Side-chain swaps in a nanobody against an FAD linked oxidase domain

The target is an FAD linked oxidase N-terminal domain-containing protein from a marine sediment metagenome, possibly just one domain of it.

Target sequence: MSGIKVTLHRIPNDEVLPIIRVFEQANYWEFLVNSAKTTNLRIVGGGTGYNLLAEFAADAVESVEFI

Starting nanobody (the binder), numbered sequentially along the chain: QVQLQESGGGLVQAGGSLRLSCAASGNTFNVKIMGWYRQAPGKERELVASIFVGGLTSYADSVKGRFTISRDNAKNTVYLQMNSLKPEDTAVYYCAAIDADYGIVRPGEEEFVDYWGQGTQVTVSS

Structure prediction before any mutation:
């Protein structure tokens, strides 16, 4: 099955509950390195044209994977 | 220019473990992503694992739970700990680095890789 799971870093005061976001319509991910030297993770969906489903600061993300 | 030096390959029995290392040297300031690709005989080279400078990781489905990528930023070195090895893991493993100043990068697409190591053979026997 296609889809992408993003695991975010846990919140310090709620350390046992990782935040997981799942994008069942996602096709791939990419990184955007900004001119301000920060990096975003972009989750891109299917269909015609560019279909941005979500964007995260890369520093907030623990892992990204296909499911 | 960035130079990548791999080590740690070899012959191992199925179920065994190996640890690969890749030291990066040269102008590493803009190296945002490092990772490992592998190429089995007669197959396309495929991404195994990647790690972003901030720690974000990604793994191929076939190695999840068995392989762990890690990074020592002080040494500019990445490691691939390979546990529970299978004969199908047999391949030449290549260290890869992506030097990104600005723009879009897709680590799973090898045309985005700026620097390659020379490769190290991993052979897993039954």
């Amino acid at each position: 099955m296609s889809g992408i799971k993003v695991t975010l870093h846990r919140i310090p005061n709620d350390e046992v509950l990782p935040i997981i976001r799942v994008f069942e319509q996602a096709n791939y991910w990419e990184f955007l390195v900004n001119s301000a030297k920060t990096t975003n993770l972009r989750i891109v969906g299917g269909g015609t044209g560019y279909n941005l489903l979500a964007e995260f600061a890369a520093d907030a993300v623990e892992s990204v994977e296909f499911i | 220019q960035v130079q990548l030096q791999e080590s740690g390959g070899g012959l191992v029995q199925a179920g065994g473990s190996l640890r690969l290392s890749c030291a990066a040297s040269g102008n590493t300031f803009n190296v945002k992503i490092m990772g490992w690709y592998r190429q089995a005989p007669g197959k396309e080279r495929e991404l195994v694992a990647s790690i972003f400078v901030g720690g974000l990781t990604s793994y191929a489905d076939s190695v999840k739970g068995r392989f762990t990528i890690s990074r020592d930023n002080a040494k500019n070195t990445v490691y691939l700990q390979m546990n529970s090895l299978k004969p199908e893991d047999t391949a030449v493993y290549y260290c890869a680095a992506i030097d990104a100043d600005y723009g879009i990068v897709r680590p799973g697409e090898e045309e985005f890789v700026d620097y390659w190591g020379q490769g190290t053979q991993v052979t897993v026997s039954s």

All structures and binding changes described here are computed predictions, not experimental observations.

Step 1. If we make Tyr102Glu/Gly108Arg in the binder, do we lose affinity? Result: No, we are predicted to gain it. Both swaps lie in the CDR3 loop. Tyr102 only grazes the target's Val33 and Asn34, whereas Glu102 rests against its Asn34 and Ser35. Gly108 has no lasting contact, but the long arginine reaches the target's aromatic Trp29 and Phe66. Either swap could supply the gain. Both enter the parent sequence, the best design so far, on which each new step is built and judged.

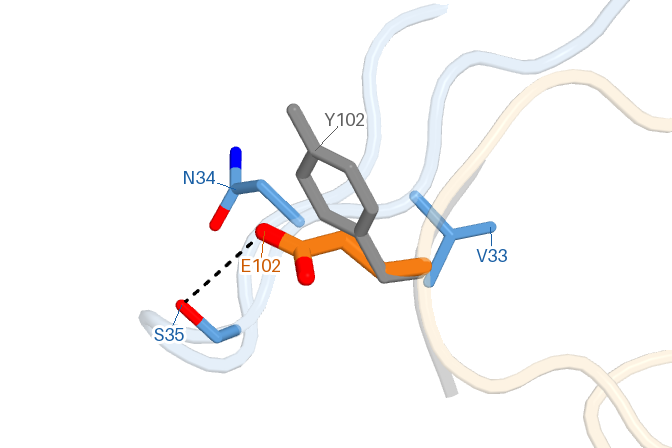
Tyr102Glu beside the target's Val33, Asn34 and Ser35, with the old side chain gray, the new one orange and target residues blue. These views use one predicted model apiece and draw its polar contacts as dashes; the text goes by what most predictions agree on, which may be fewer bonds.

Step 2. Does Ser58Val/Asp101Gly weaken binding? Result: Yes, it is predicted to. In CDR2, Ser58 touches the target's Val64 and hydrogen-bonds to its backbone. Valine, with no hydroxyl, trades these contacts for one with the target's Trp29. Position 101 in CDR3 stays at the fringe, and the binder's Phe52 loses touch with the target's Thr39. Neither swap can be singled out, and neither is kept.

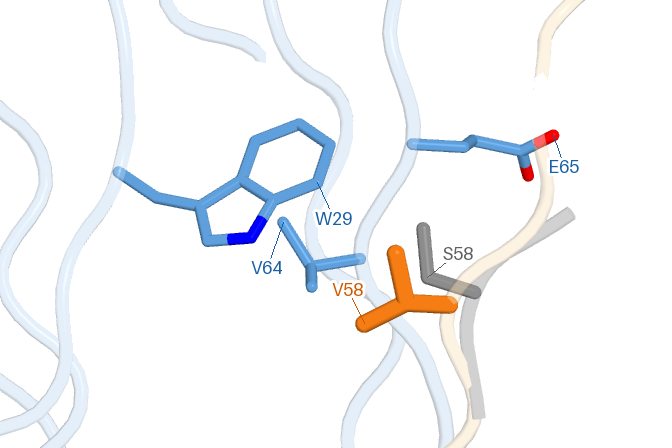
Ser58Val with the target's Trp29, Val64 and Glu65.

Step 3. What verdict would you give Thr57His/Gly103Ser/Ile104Leu/Arg106Tyr for binding the target? Result: Very unfavourable; predicted binding drops steeply. In the parent sequence, Thr57 makes backbone hydrogen bonds with the target's Glu62 and Val64, and Gly103 does so with its Val33. Ile104 lies against the target's Glu30 and Leu32, while Arg106 forms a salt bridge with that glutamate. The variant cannot be placed reliably on the target, so its contacts are unknown. It is dropped.

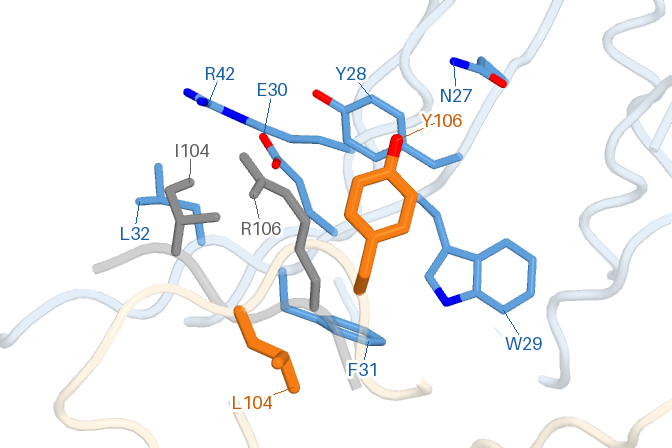
Ile104Leu/Arg106Tyr laid onto the earlier design's pose, near the target's Tyr28, Glu30, Leu32 and Arg42.

Step 4. Is binding to the target worse or better with Glu102Asp/Arg108Gly? Result: Worse, by prediction. The shorter Asp102 still touches the target's Asn34 and adds hydrogen bonds to its Ser35, while the binder's Ala100 settles against the target's Val33. Glycine at 108, however, gives up the target's Trp29 and Phe66. That loss plausibly outweighs the new bonds, though the swaps are not tested apart. Glu102 and Arg108 stay.

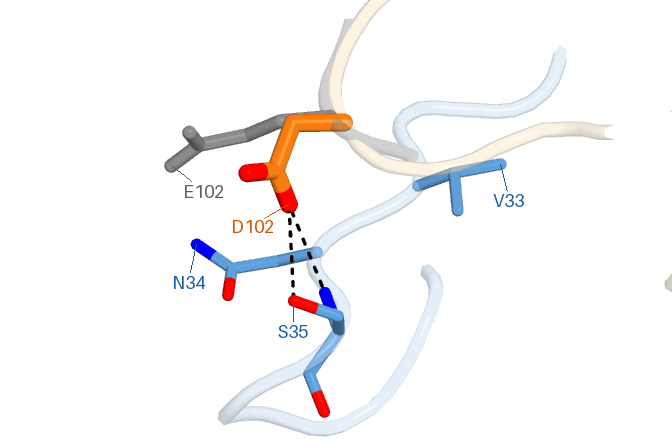
Glu102Asp with the target's Val33, Asn34 and Ser35.

Step 5. After Ile104Tyr, does the binder bind the target more or less avidly? Result: Less avidly, the prediction suggests. Tyrosine keeps this CDR3 position's contacts with the target's Glu30 and Leu32 and adds a hydrogen bond to its Arg42. These contacts do not explain the decline; perhaps a branched aliphatic side chain fits the strand better than a broad ring. Ile104 is retained.

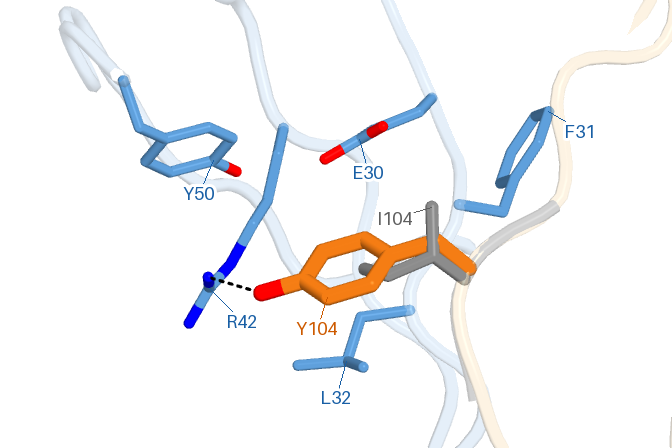
Ile104Tyr among the target's Glu30, Phe31, Leu32, Arg42 and Tyr50.

Step 6. If we make Thr57Val/Asp101Glu/Arg106Val/Pro107Ala, do we lose affinity? Result: Yes, predicted affinity falls. Val57 preserves the backbone bonds and adds contact with the target's Ser63, and Glu101 remains peripheral. Val106 is too short to follow arginine onto the target's Tyr28 and has no charge to pair with its Glu30. Ala107 loses proline's contact with the target's Phe31. These CDR3 losses are the likeliest cause, and the parent sequence stands.

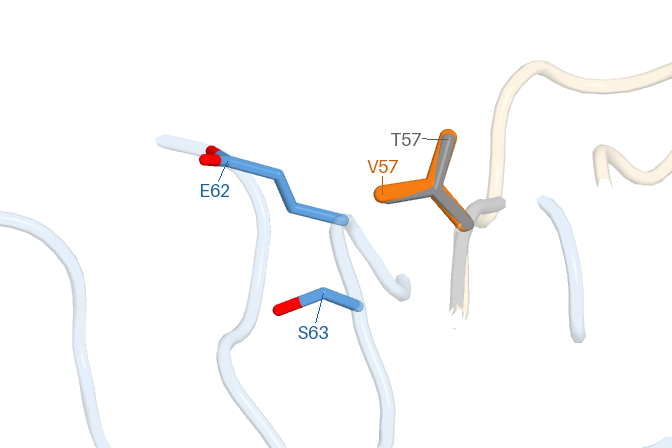
Thr57Val next to the target's Glu62 and Ser63.

Step 7. Does Leu56Pro/Arg106Lys weaken binding? Result: Yes, in the prediction it does. Like leucine, Pro56 in CDR2 meets the target's Phe31 and Val61, and it also touches its Ala58 and Ser63. Lys106 keeps the positive charge but loses the salt bridge, only brushing the target's Tyr28 and Glu30. Arginine's flat, forked tip may suit that site better, although proline's backbone constraints could also contribute. Both swaps are discarded.

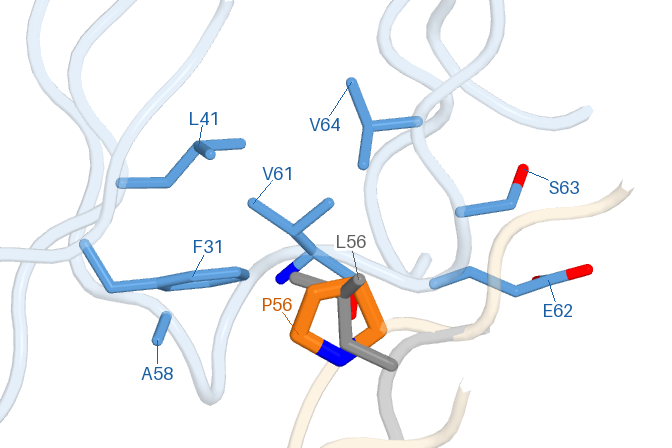
Leu56Pro facing the target's Phe31, Leu41, Ala58 and Val61.

Step 8. What verdict would you give Asp101Trp for binding the target? Result: Unfavourable; computed binding goes down. Asp101 scarcely reaches the target's Val33 and Asn34, and the much larger tryptophan merely skims its Val33. The contacts offer little explanation. Aspartate may help shape CDR3, which would fit the poorer outcomes of the earlier variants that replace it. Asp101 stays.

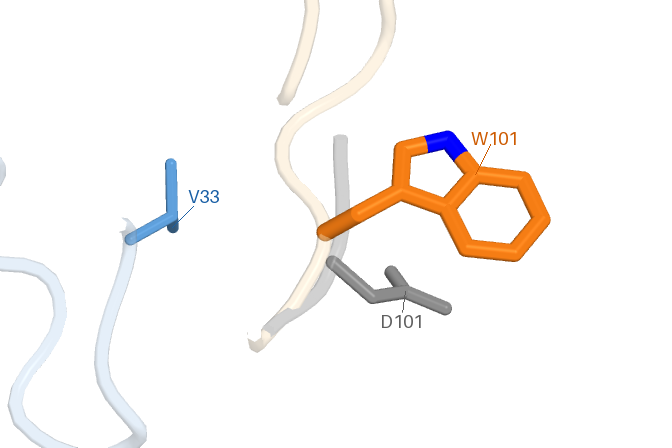
Asp101Trp near the target's Val33.

Step 9. Is binding to the target worse or better with Phe52Tyr? Result: Better, according to the prediction. The ring at this CDR2 position sits against the target's Thr39 and Ala58 both before and after. The added hydroxyl forms a hydrogen bond to that threonine, so the gain probably comes from a polar tip that finds a partner without upsetting the ring's fit. Tyr52 joins the parent sequence.

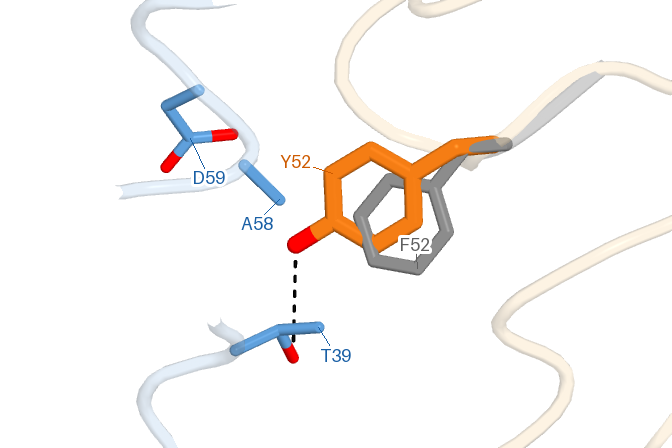
Phe52Tyr with the target's Thr39, Ala58 and Asp59.

Step 10. After Met34Arg, does the binder bind the target more or less avidly? Result: Apparently neither; predicted binding is about the same. Neither residue at this CDR1 position keeps up a contact with the target, which may be why a new charge matters so little. The binder's Tyr52 picks up contact with the target's Phe31, with no evident benefit. The swap is not adopted here.

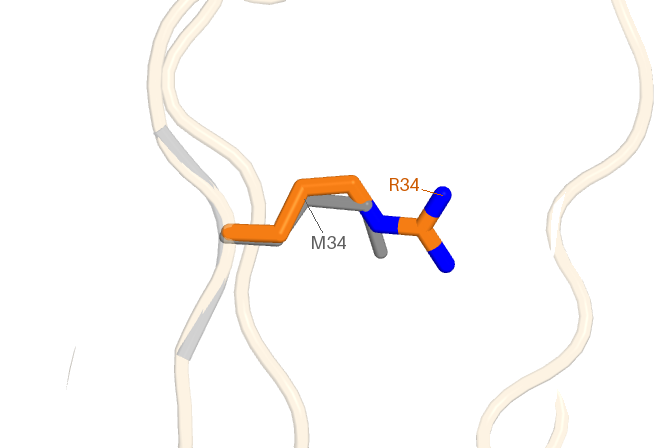
Met34Arg, with no target residue near enough to be drawn.

Step 11. If we make Tyr52Phe/Ser58Gly, do we lose affinity? Result: Yes, predicted affinity falls sharply. Removing the hydroxyls removes the hydrogen bonds to the target's Thr39 and Val64, and Gly58 offers almost no surface to pack with. Farther away, the binder's framework Lys64 loses its salt bridge to the target's Glu65, and Arg108 leaves the target's Trp29. Glu102 gains a bond to the backbone of the target's Ser35, but the interface appears loosened overall. The variant is set aside.

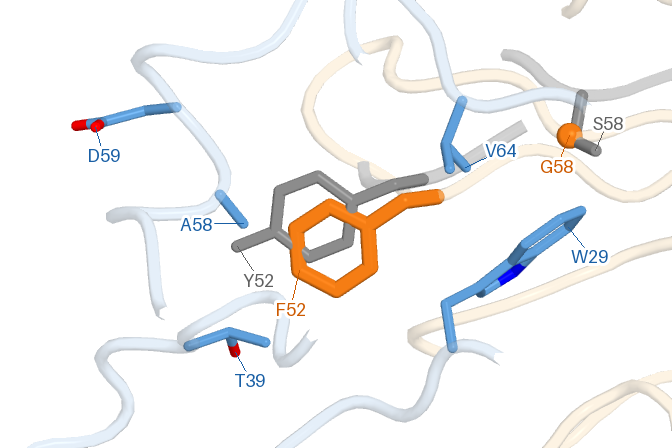
Tyr52Phe/Ser58Gly with the target's Trp29, Thr39, Ala58, Asp59 and Val64.

Step 12. Does Arg106Tyr weaken binding? Result: Yes, modelled binding is weaker. Tyrosine still lies against the target's Tyr28 and Glu30, but a neutral hydrogen bond replaces the salt bridge. The binder's Ile104 also slips off the target's Leu32. Together with the valine and lysine variants, this suggests that the site favours arginine's combination of charge and shape. Arg106 remains.

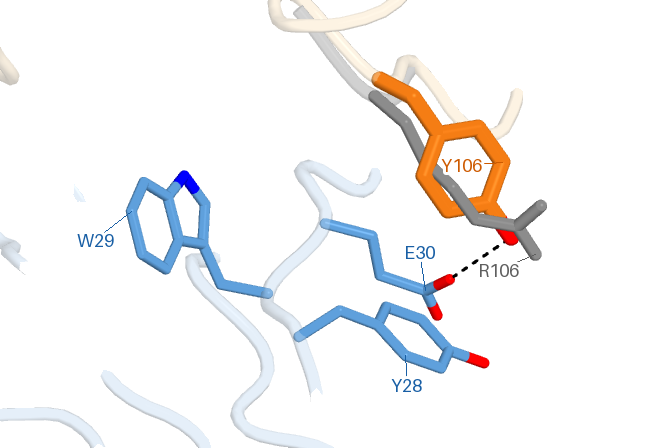
Arg106Tyr against the target's Tyr28, Trp29 and Glu30.

Step 13. What verdict would you give Gly54Glu/Gly55Phe/Ser58Thr/Ala100Asn for binding the target? Result: Strongly unfavourable; predicted binding goes far down. Glu54 finds no steady partner, while Phe55 reaches the target's His9. Thr58 keeps serine's contacts and adds the target's Trp29, and Asn100 touches its Val33 and hydrogen-bonds to its Thr39. These gains do not account for the outcome. Replacing the glycines may strain the CDR2 turn, or Glu54 may be repelled by the target's nearby Asp59. None of the swaps is kept.

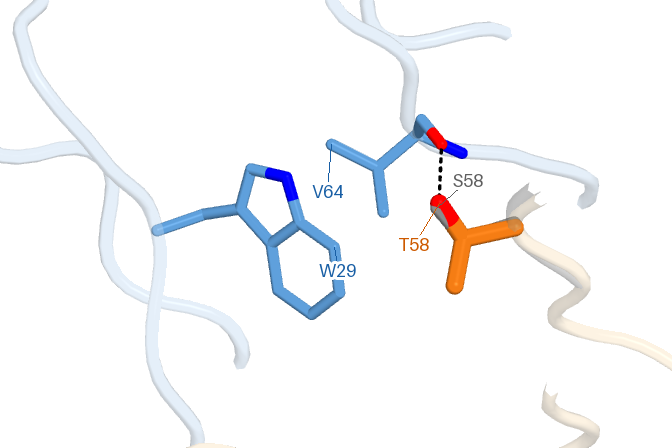
Ser58Thr beside the target's Trp29 and Val64.

Step 14. Is binding to the target worse or better with Tyr52Trp/Leu56Phe/Asp101Ser/Glu102Arg? Result: Much worse, by prediction. In the parent sequence, Leu56 nestles among the target's Phe31, Leu41, Ala58 and Val61, with Tyr52 alongside. Enlarging both may crowd this patch, while the CDR3 swaps remove negative charge near the target's Asn34. No trustworthy binding arrangement emerges, so these causes remain guesses. The parent sequence is unchanged.

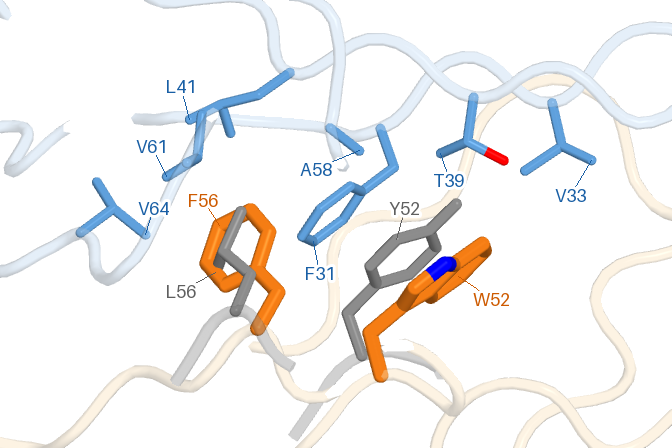
Tyr52Trp/Leu56Phe near the target's Phe31, Thr39, Leu41, Ala58 and Val61.

Step 15. After Leu56His, does the binder bind the target more or less avidly? Result: Far less avidly, the prediction indicates. This swap alone leaves the complex without a dependable structure. Leucine's partners on the target are all nonpolar, and a rigid, polar ring probably suits them poorly. The proline and phenylalanine variants also fare badly, consistent with a need for leucine's shape as well as its hydrophobicity. Leu56 stays.

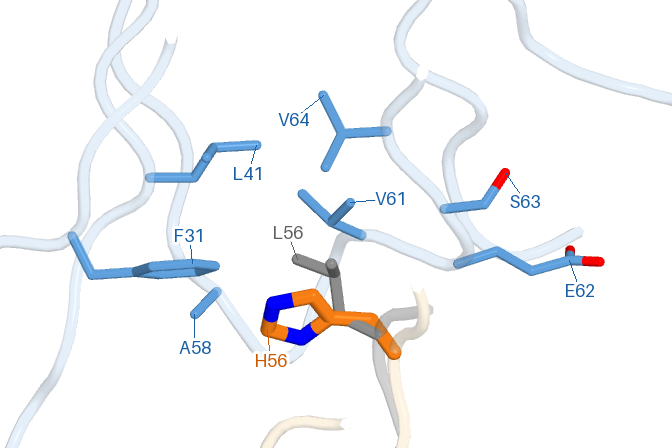
Leu56His amid the target's Phe31, Leu41, Ala58, Val61 and Val64.

Step 16. If we make Ser58Val/Ala100Ser/Ile104Phe/Pro107Ile, do we lose affinity? Result: Yes, a large loss is predicted. Valine cannot make Ser58's bond to the target's Val64, and Ser100 puts a polar group near its Val33. Phe104 again brings a ring to the isoleucine site, and Ile107 replaces the proline that rests on the target's Phe31. The variant's placement is too uncertain to reveal new contacts or a culprit, and it is not carried forward.

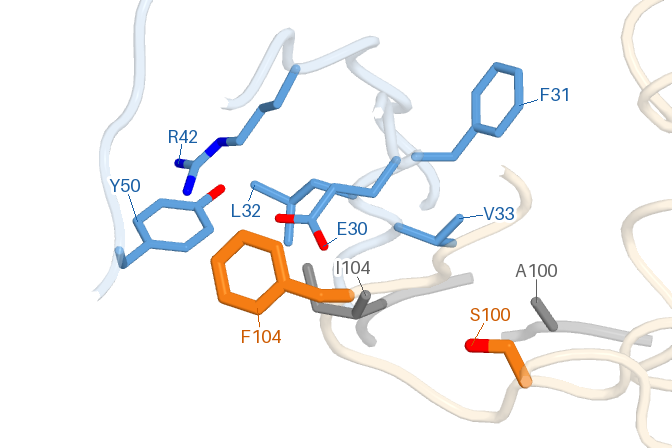
Ala100Ser/Ile104Phe near the target's Glu30, Phe31, Leu32, Val33 and Arg42.

Step 17. Does Met34Arg/Ser58Tyr/Ala100Leu/Glu110Pro weaken binding? Result: No, it is predicted to strengthen it. Tyr58 gives up serine's hydrogen bond but spreads across the target's Trp29, Val64 and Phe66, an aromatic patch that smaller replacements do not span. Leu100 packs against the target's Val33, which alanine hardly reaches. Arg34 and Pro110, like their predecessors, have no steady contact. The binder's Pro107 gains the target's Trp29, and Tyr52 gains its Phe31 while losing the bond to its Thr39. Broader nonpolar packing is the likely benefit, though no swap can claim it alone. All enter the parent sequence.

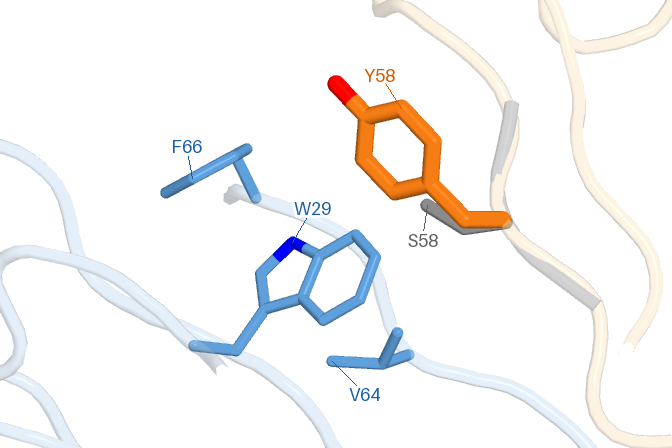
Ser58Tyr against the target's Trp29, Val64 and Phe66.

Step 18. What verdict would you give Tyr52Phe/Gly54Ala for binding the target? Result: Unfavourable; predicted binding declines. Phe52 still meets the target's Thr39 and Ala58 but loses its Phe31. Ala54 now touches the target's Asp59, and Leu56 gains its Ala58. Tyr52 already lacks its hydrogen bond in this parent sequence, so poorer ring packing or the loss of a flexible glycine is a more plausible cause. Neither swap is kept.

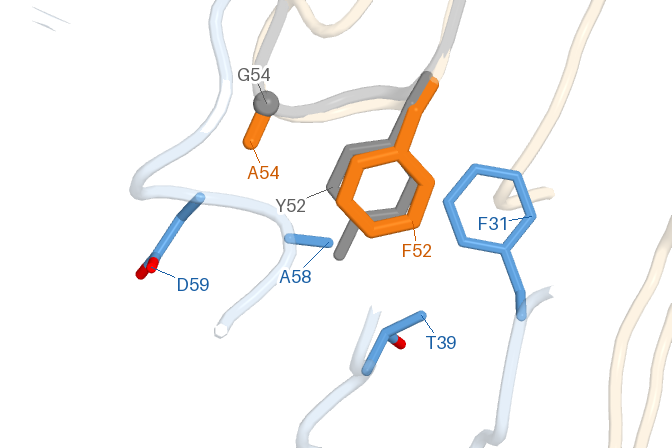
Tyr52Phe/Gly54Ala with the target's Phe31, Thr39, Ala58 and Asp59.

The best design overall comes from step 17 and carries Met34Arg/Phe52Tyr/Ser58Tyr/Ala100Leu/Tyr102Glu/Gly108Arg/Glu110Pro. It is predicted to bind far better than the starting nanobody, with a confidently modelled interface.

Final sequence: QVQLQESGGGLVQAGGSLRLSCAASGNTFNVKIRGWYRQAPGKERELVASIYVGGLTYYADSVKGRFTISRDNAKNTVYLQMNSLKPEDTAVYYCAAIDLDEGIVRPREPEFVDYWGQGTQVTVSS

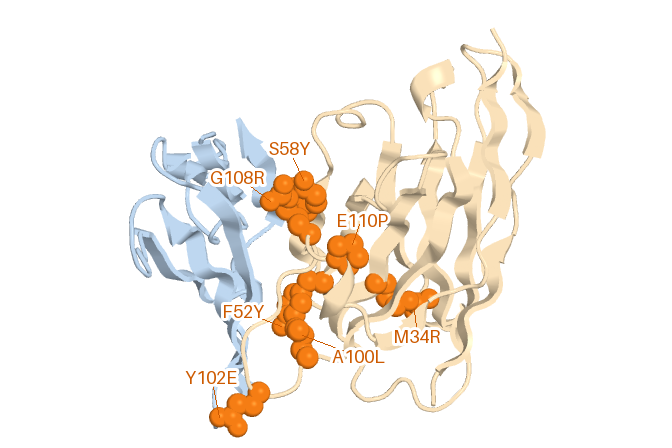
The whole final complex, with the target pale blue, the binder pale orange and side chains that differ from the start as orange spheres.

What does this target want from a binder? The predictions favour backbone pairing along its strands: the binder's Thr57 with the target's Glu62 and Val64, and the binder's Gly103 and Val105 with the target's Val33 and Phe31. Around that frame they favour well-fitted nonpolar surfaces. The binder's Leu56 suits the target's Phe31, Leu41 and Val61, with the binder's Ile33, Tyr52 and Pro107 also gathering on that phenylalanine. The best design covers the target's Trp29 and Phe66 with Tyr58 and Arg108, and its Val33 with Leu100, although these swaps are only tested in combination.

For charged contacts, the predictions favour the binder's Arg106 at the target's Glu30. The best design also keeps Lys64 paired with the target's Glu65 and places Glu102 by its Ser35 loop. The predictions argue against a polar ring at binder position 56, an aromatic ring at 104 and replacement of Arg106 or Asp101, and less certainly against replacing Gly54 and Gly55. Extra hydrogen bonds alone are no guarantee of better predicted binding; they seem to help when the surrounding fit is preserved.